# A nanobody against a four helix bundle protein: the changes and what they teach

The target is a four helix bundle protein, and the sequence shown may be one domain of it. The binder is a nanobody, a single antibody domain that reaches its target mainly through three loops, CDR1, CDR2 and CDR3. Residues are numbered sequentially along each chain as shown, not by an antibody scheme.

Target sequence: MFAYRKLLVYQKALQWLLDVYRLCRTFPDYERFALTSQIRRAAVSVTSNIAEGMSRSSDREVVHFLEISYGSLMEVQSQLEVAQLLNYISKDSLDDVDPKTEEIAKMLSGLKKSKMR

Starting design: QVQLVETGGGLVQAGGSLRLSCAASGRTSDIYFIAWFRQAPGTEREFVALILSSGTPYYADSVKGRFVISRDNDKNMAYLQMNSLKSEDTAIYYCGAKERFSFRRSSNNNLIDYWGQGTQVTVSS

Computed backbone of the complex, before any changes:
């Protein structure tokens, strides 16, 4: 019963992670060890840094990991926009993910602010 | 706000080269990538190349191997070196920039946040 599992932003990030992995399936094979792997690594970093931060005892450490998670979220968003420009994913696919990314970003920002008092 | 200004367009013979420059000013720290698009008369604006703030470039298939995009983050400049130019490359070239995701509404489908005024490239045979 890890406390971070009950955290709404973590649950939303896990669902978002599954969506990101699904989108990457449509990328051409020559991206397998380039854009595809980069996106998947950054996406996993979002969830793992939420879990890592929430296991820390000091608010300063929590904020640090939440900032890493937020940066990884922005990286994935930028990379998906590049994928859309390259026609690896449709505009509709990107539009479906955008609000989920925004929601997680707002939740991370709110959580970070709550730890900074 | 970010302002973008393109320079370097002009007339060039087929097989020749041109270098386009895009100067960014204003709140440039929020830029995720700078991109070049082009538009020939009677066509839609088409993607040419982009470069991330990290320096990683991406190209449309039609220009791979001929065009090289680069950037100078200290000067807030992006460059498009266009080599082996063909008449099909004749177009107005636009610099565009994508801002960091800023919690914009899901209904906003515009991938490019800022556009320059464009610079004409004409390739003669």
């Amino acid at each position: 019963m890890f406390a971070y599992r009950k955290l709404l932003v973590y649950q939303k990030a896990l669902q978002w992670l599954l969506d990101v992995y699904r989108l990457c399936r449509t990328f051409p094979d020559y991206e397998r060890f380039a854009l595809t792997s980069q996106i998947r690594r950054a996406a996993v970093s979002v969830t793992s840094n939420i879990a890592e931060g929430m296991s820390r005892s000091s608010d300063r450490e929590v904020v640090h990991f939440l900032e890493i998670s937020y940066g990884s979220l922005m990286e994935v968003q930028s990379q998906l926009e590049v994928a859309q420009l390259l026609n690896y994913i449709s505009k509709d696919s990107l539009d479906d993910v955008d609000p989920k990314t925004e929601e997680i970003a707002k939740m991370l920002s709110g959580l970070k602010k709550s730890k900074m008092r | 706000q970010v302002q973008l200004v393109e320079t370097g367009g002009g007339l060039v013979q087929a097989g020749g080269s041109l270098r386009l420059s895009c100067a960014a000013s204003g709140r440039t720290s929020d830029i995720y990538f700078i991109a070049w698009f082009r538009q020939a008369p009677g066509t839609e604006r088409e993607f040419v190349a982009l470069i991330l703030s990290s320096g990683t470039p991406y190209y449309a298939d039609s220009v791979k191997g001929r065009f090289v995009i680069s950037r100078d983050n200290d000067k807030n400049m992006a460059y498009l070196q266009m080599n082996s130019l063909k008449s099909e490359d004749t177009a107005i070239y636009y610099c565009g920039a994508k801002e960091r995701f800023s919690f914009r509404r899901s209904s906003n489908n515009n991938l490019i946040d800022y556009w320059g005024q464009g610079t004409q490239v004409t390739v003669s045979s």

Everything said here about structure and binding is inferred by computation; none of it has been observed in an experiment.

The starting design has a long CDR3, from about K98 to Y114, that mixes aromatic, basic and polar residues. How it sits on the target is unclear: its modelled pose is too uncertain to say which residues touch. It is the first baseline, and each variant is compared with the baseline of its moment.

## F101Y

Variant F101Y ties with the baseline by the score, so F101 stays. The residue is in CDR3, and the change adds a hydroxyl while keeping the aromatic ring. In the variant's model, Y101 rests against the target's M74, a flexible, greasy partner that suits a ring. The baseline offers no reliable contact for comparison.

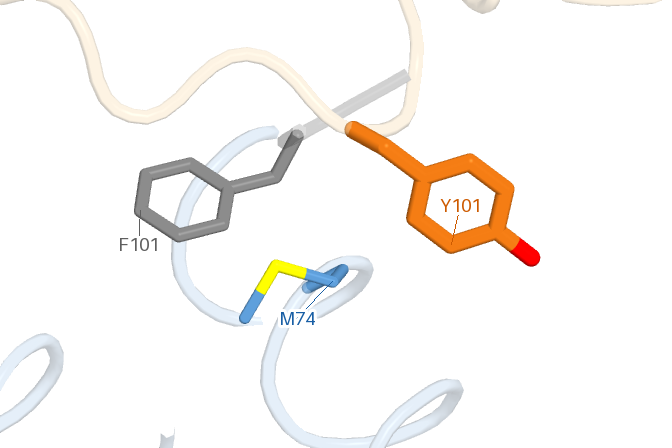
Close-up of F101Y, with the old binder laid onto the new pose: old side chain gray, new one orange, target residue M74 blue. Here and below, any dashes link polar atoms that lie close in one sampled model; only those that persist from model to model count as bonds in the text.

## K98Y

Variant K98Y is a poorer predicted binder than the baseline, and K98 is kept. This position opens CDR3. Tyrosine swaps a long, positively charged chain for a neutral aromatic one, and the lost charge may be what hurts. Neither pose is dependable enough to show a contact that would confirm it.

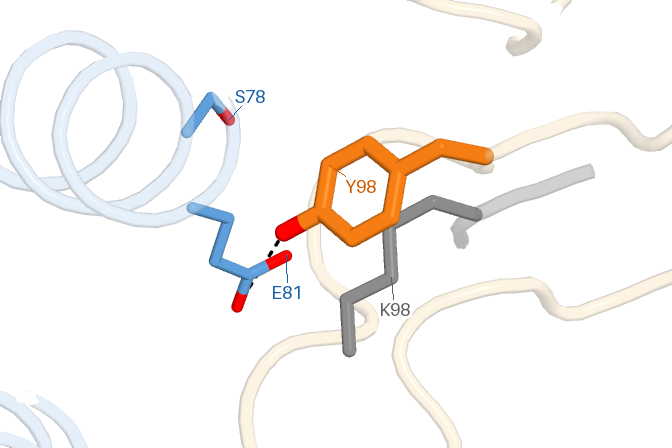
Close-up of K98Y, with target residues S78 and E81.

## F33I+Y58G

Variant F33I+Y58G is inferior by the score, and neither change is kept. F33 lies in CDR1 and Y58 in CDR2. Both changes remove an aromatic ring, and glycine leaves no side chain at all, so a loss of contact surface is a reasonable inference. The two were made together, so the harm can't be assigned to either, and the uncertain poses don't help.

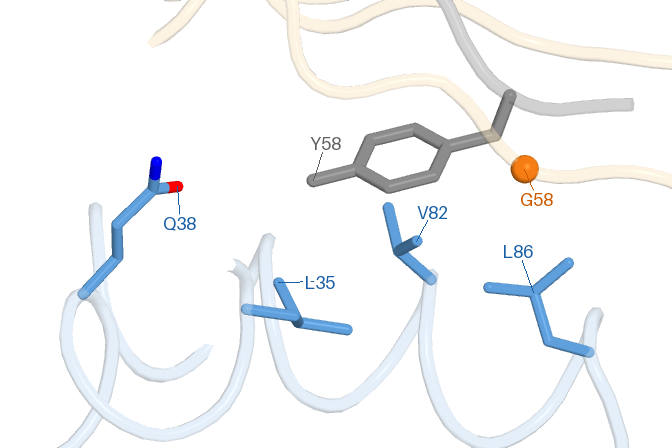
Close-up of Y58G, with target residues L35, Q38, V82 and L86.

## F101M

Variant F101M is expected to be a weaker binder than the baseline, which keeps F101. Methionine is still greasy but has no ring. Since tyrosine held level here, aromaticity may be what this CDR3 position needs. No trustworthy contact is available to test the idea.

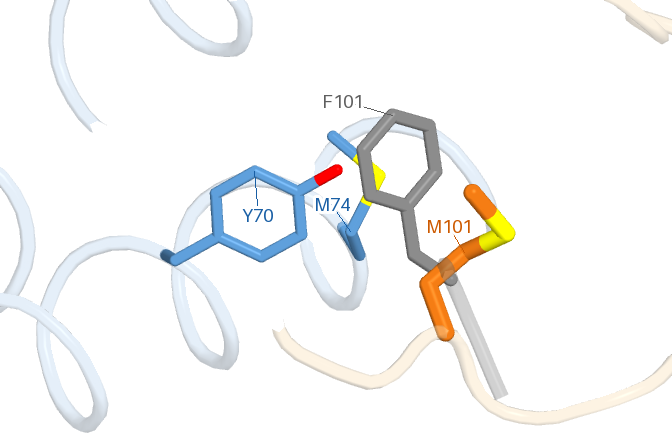
Close-up of F101M, with the old binder laid onto the new pose and target residues Y70 and M74.

## L50T

Variant L50T is inferior by the score, so L50 remains. The residue is in CDR2. Threonine is smaller and more polar than leucine, and probably offers less to a greasy patch on the target. That is an inference from chemistry alone, because the contacts of both versions are unresolved.

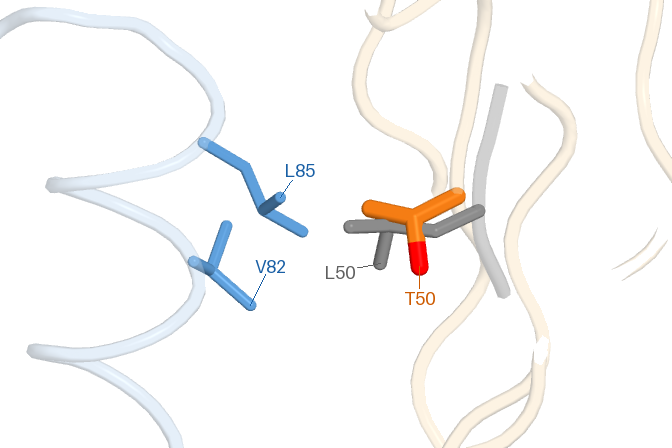
Close-up of L50T, with target residues V82 and L85.

## F103H

Variant F103H comes out level with the baseline, and F103 stays. Here, in the middle of CDR3, histidine keeps an aromatic ring but makes it smaller and more polar. The models settle no contact for either residue, so the tie goes unexplained.

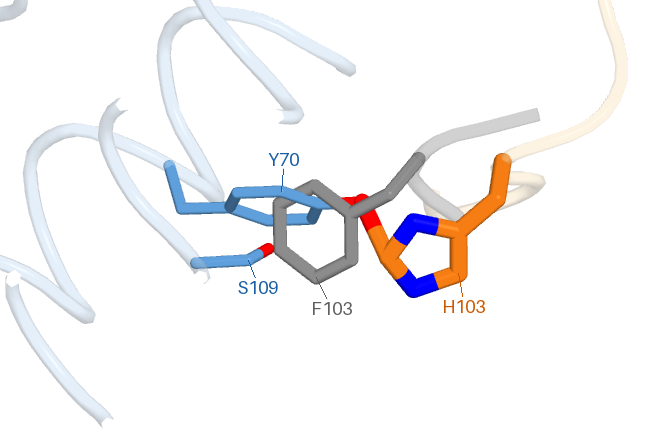
Close-up of F103H, with the old binder laid onto the new pose and target residues Y70 and S109.

## F103I

Variant F103I also scores much like the baseline, and F103 is again retained. Isoleucine keeps the greasy character and drops the ring. With histidine level as well, position 103 seems tolerant in this background, though the uncertain poses can't say why.

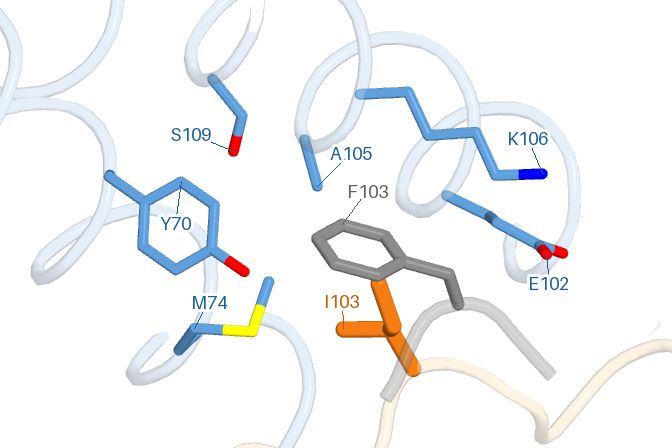
Close-up of F103I, with target residues Y70, M74, E102, A105, K106 and S109.

## Y58M+K98R

Variant Y58M+K98R is a poorer predicted binder, and both changes are dropped. In CDR2, methionine replaces tyrosine's ring and hydroxyl with a flexible greasy chain. At the start of CDR3, arginine keeps lysine's positive charge in a bulkier group. Either change, or both, could be responsible, and no dependable contact separates them.

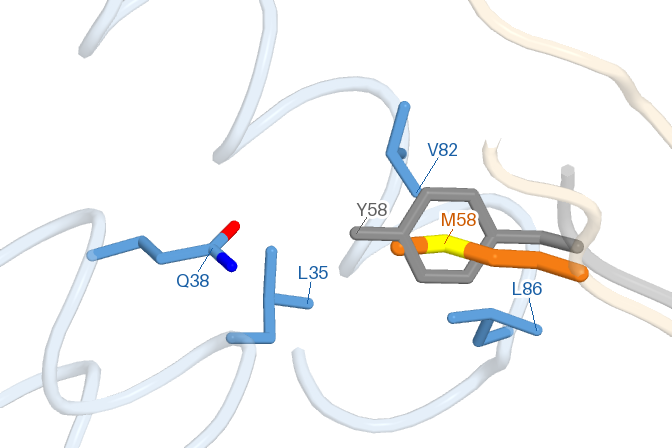
Close-up of Y58M, with target residues L35, Q38, V82 and L86.

## N109W

Variant N109W is inferior by the score, and the baseline keeps N109. This residue is in the later part of CDR3. Tryptophan puts the largest side chain where a modest polar one was, and its bulk may fit poorly. The models give no firm contact to check that against.

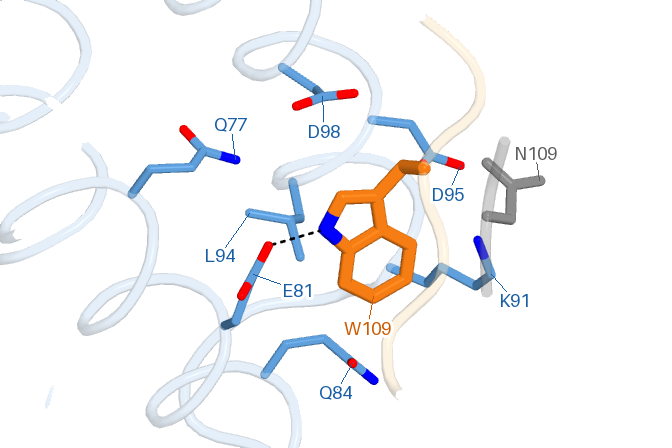
Close-up of N109W, with the old binder laid onto the new pose and target residues Q77, E81, Q84, K91, L94, D95 and D98.

## R104S

Variant R104S is expected to be a weaker binder than the baseline, so R104 is retained. In mid-CDR3, the change trades a long, positively charged side chain for a short neutral one. Losing reach and charge together is a likely cost, but the models don't show what R104 was touching.

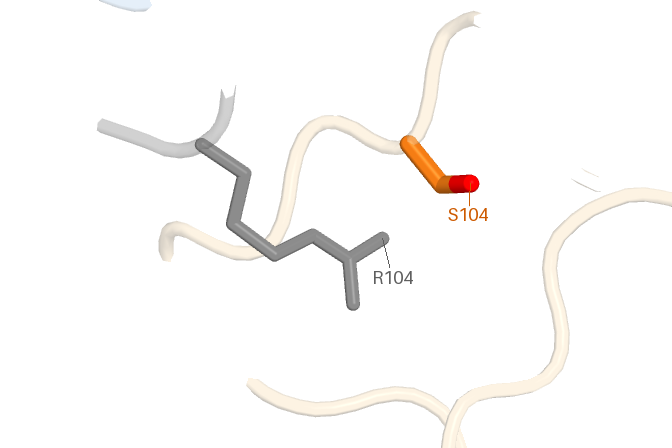
Close-up of R104S, with the old binder laid onto the new pose; no target residue is close enough to be drawn.

## L111I

Variant L111I is superior by the score and becomes the new baseline. Position 111 is near the end of CDR3. Now the model is clear enough to read: I111 lies against the target's E81, Q84, L85 and L94. A greasy side chain suits the two leucines. Why isoleucine should beat the equally greasy leucine isn't shown, because L111 had no reliable contacts to compare.

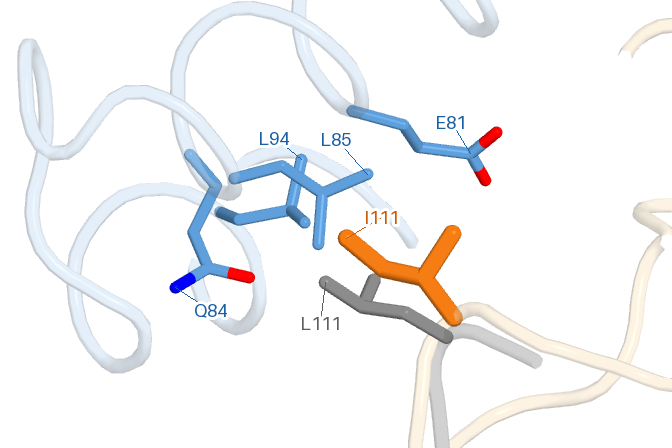
Close-up of L111I, with target residues E81, Q84, L85 and L94.

## N108S

Variant N108S is on a par with the baseline, which continues with N108. In CDR3, serine is a smaller polar residue than asparagine. Neither one holds a steady contact with the target, which fits the lack of any effect.

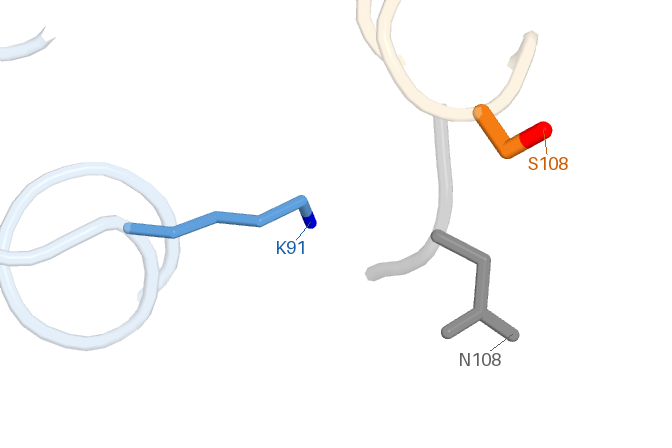
Close-up of N108S, with target residue K91.

## Y32D

Variant Y32D is a better predicted binder than the baseline, and D32 is carried forward alongside I111. In CDR1, Y32 rested against the target's S78. D32 makes a hydrogen bond to that same serine instead. A small, polar acid is a natural match for a serine, which may account for the gain. F103 also comes to lie against Q77.

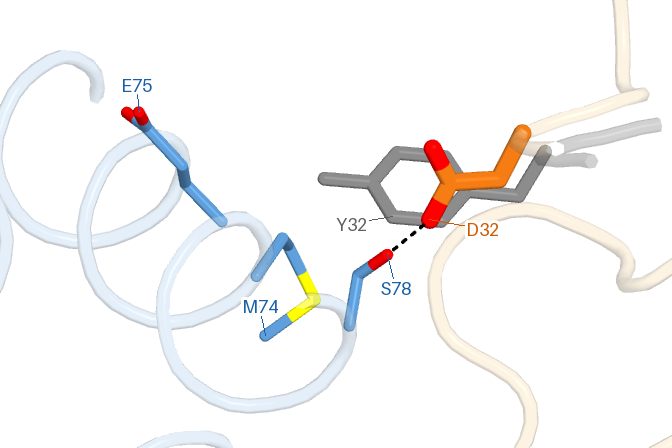
Close-up of Y32D, with target residues M74, E75 and S78.

## F101Y+I111H

Variant F101Y+I111H is superior by the score, and both changes join the baseline. Y101 keeps the contacts F101 had, with Y70 and M74. H111 still touches E81 and L85, gives up L94, and gains a hydrogen bond to Q84, a polar partner that isoleucine could not satisfy.

Other contacts shift too. The S102 backbone now hydrogen-bonds to Q77, and R104 reaches E81 and D98, while F33 and L50 leave L85 and K98 leaves E81. The pair shares the credit, since nothing so far separates the two changes.

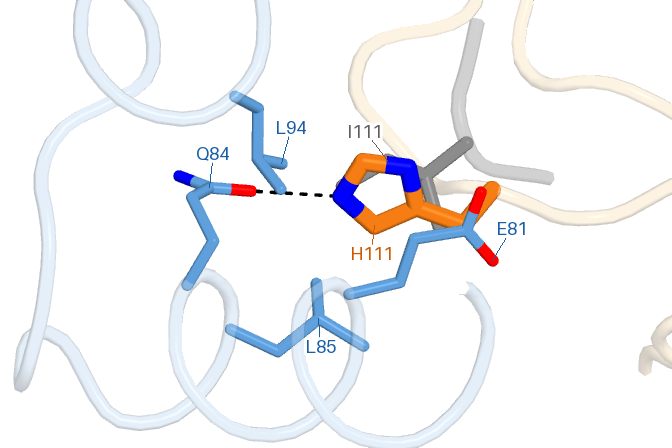
Close-up of I111H, with target residues E81, Q84, L85 and L94.

## E99D

Variant E99D is expected to be a stronger binder than the baseline, and D99 is carried forward. Aspartate keeps the negative charge of this CDR3 residue on a shorter side chain. Neither version holds a steady contact with the target, so the contacts don't explain the gain.

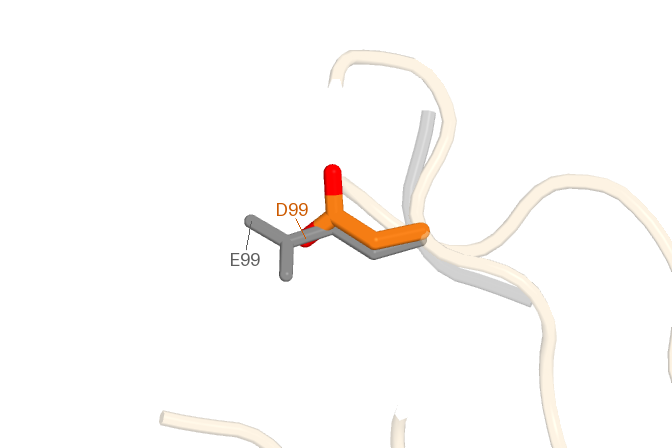
Close-up of E99D; no target residue is close enough to be drawn.

## H111I

Variant H111I is far inferior by the score, and the baseline keeps H111. Isoleucine regains L94 and still touches E81, Q84 and L85, but the hydrogen bond to Q84 is gone. R104 loses its backbone hydrogen bond to Q77 and its contact with D98, and S106 loses its backbone hydrogen bond to K91. F103 gains only T101.

This variant isolates position 111: with Y101 and D99 present, histidine is strongly preferred. Losing polar contacts probably costs more than the extra greasy one returns.

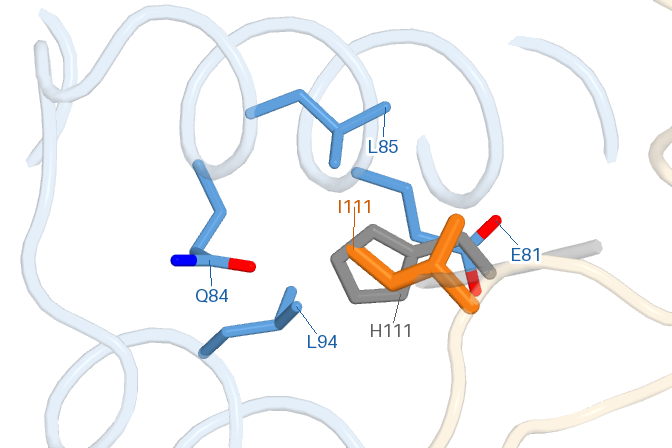
Close-up of H111I, with target residues E81, Q84, L85 and L94.

## K98R

Variant K98R is a poorer predicted binder, so K98 stays. Both residues form a salt bridge with the target's E81, and R98 also touches S78. Even so, the backbones of S102 and R104 lose their hydrogen bonds to Q77, and R104 no longer rests against E81. The charge is preserved, so arginine's greater bulk may be what disturbs the neighbouring loop.

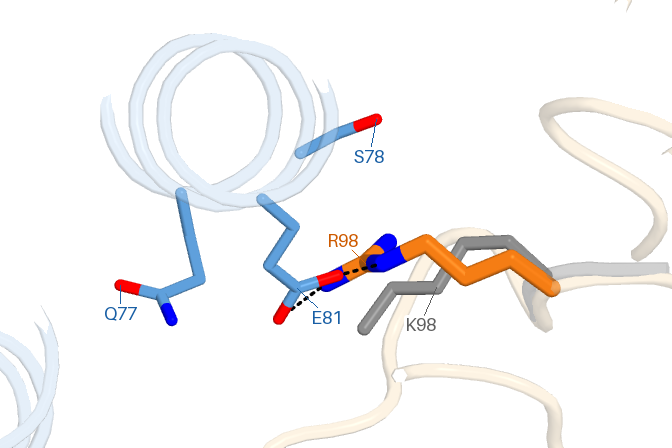
Close-up of K98R, with target residues Q77, S78 and E81.

## D30N+H111I

Variant D30N+H111I is inferior by the score, and neither change is adopted. In CDR1, asparagine removes the negative charge of D30, but neither residue has a steady contact with the target. I111 again trades the Q84 hydrogen bond for contact with L94, and the backbone hydrogen bonds from R104 to Q77 and S106 to K91 disappear. Since H111I does harm alone, it probably explains much of this result; the effect of D30N stays unknown.

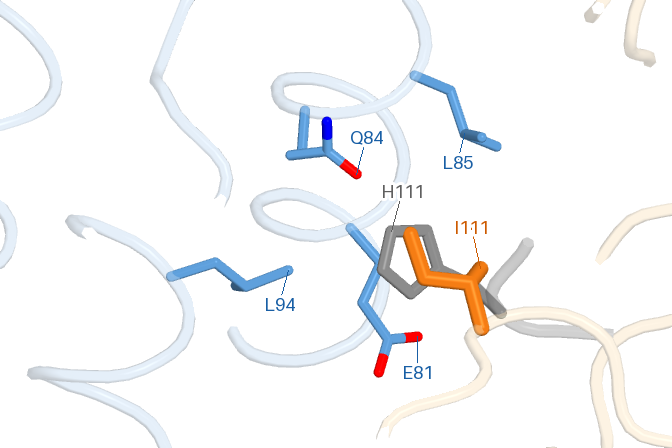
Close-up of H111I, with target residues E81, Q84, L85 and L94.

## The final design

The best design is the one reached at E99D. It carries Y32D, E99D, F101Y and L111H relative to the start, and is far superior to it by the score. Its modelled interface is held with moderate confidence.

Final design: QVQLVETGGGLVQAGGSLRLSCAASGRTSDIDFIAWFRQAPGTEREFVALILSSGTPYYADSVKGRFVISRDNDKNMAYLQMNSLKSEDTAIYYCGAKDRYSFRRSSNNNHIDYWGQGTQVTVSS

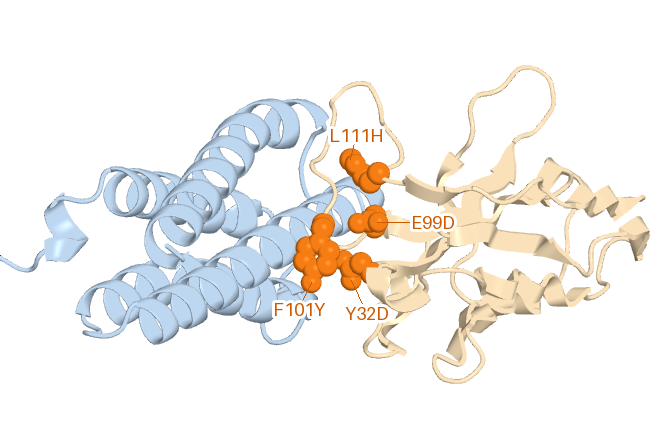
The whole final complex, with the target pale blue, the binder pale orange, and the side chains that differ from the start shown as orange spheres.

## What this target wants from a binder

The predictions favor a greasy centre ringed by polar and charged contacts. At the centre, F33, L50 and the framework residues F37 and F47 lie against V82, L85 and L86. Threonine at 50 is disfavored. Y58 touches L86 and hydrogen-bonds to E31; both variants that replaced it did worse, though each carried a second change.

Around the centre, the target is acidic. K98 pairs with E81, and lysine is favored there over tyrosine and arginine. R104 pairs with D95 and D98, and serine in its place is disfavored, although the arginine also sits near the like-charged K91. D32 suits S78 better than tyrosine does.

Position 111 calls for a side chain that can both touch L85 and hydrogen-bond to Q84. Histidine does this, and isoleucine, though better than leucine early on, falls well short of it.

Some positions teach less. At 101 a ring is favored over methionine, but tyrosine's own benefit over phenylalanine is unproven, and Y101 has no listed contact in the final model. F103 lies against M74, E102 and A105, yet histidine and isoleucine did as well in the starting background. The gain from D99 has no visible cause.

The predictions advise against tryptophan at 109, and against giving up the backbone hydrogen bonds from S102 and R104 to Q77 and from S106 to K91, which were lost in several of the weaker variants.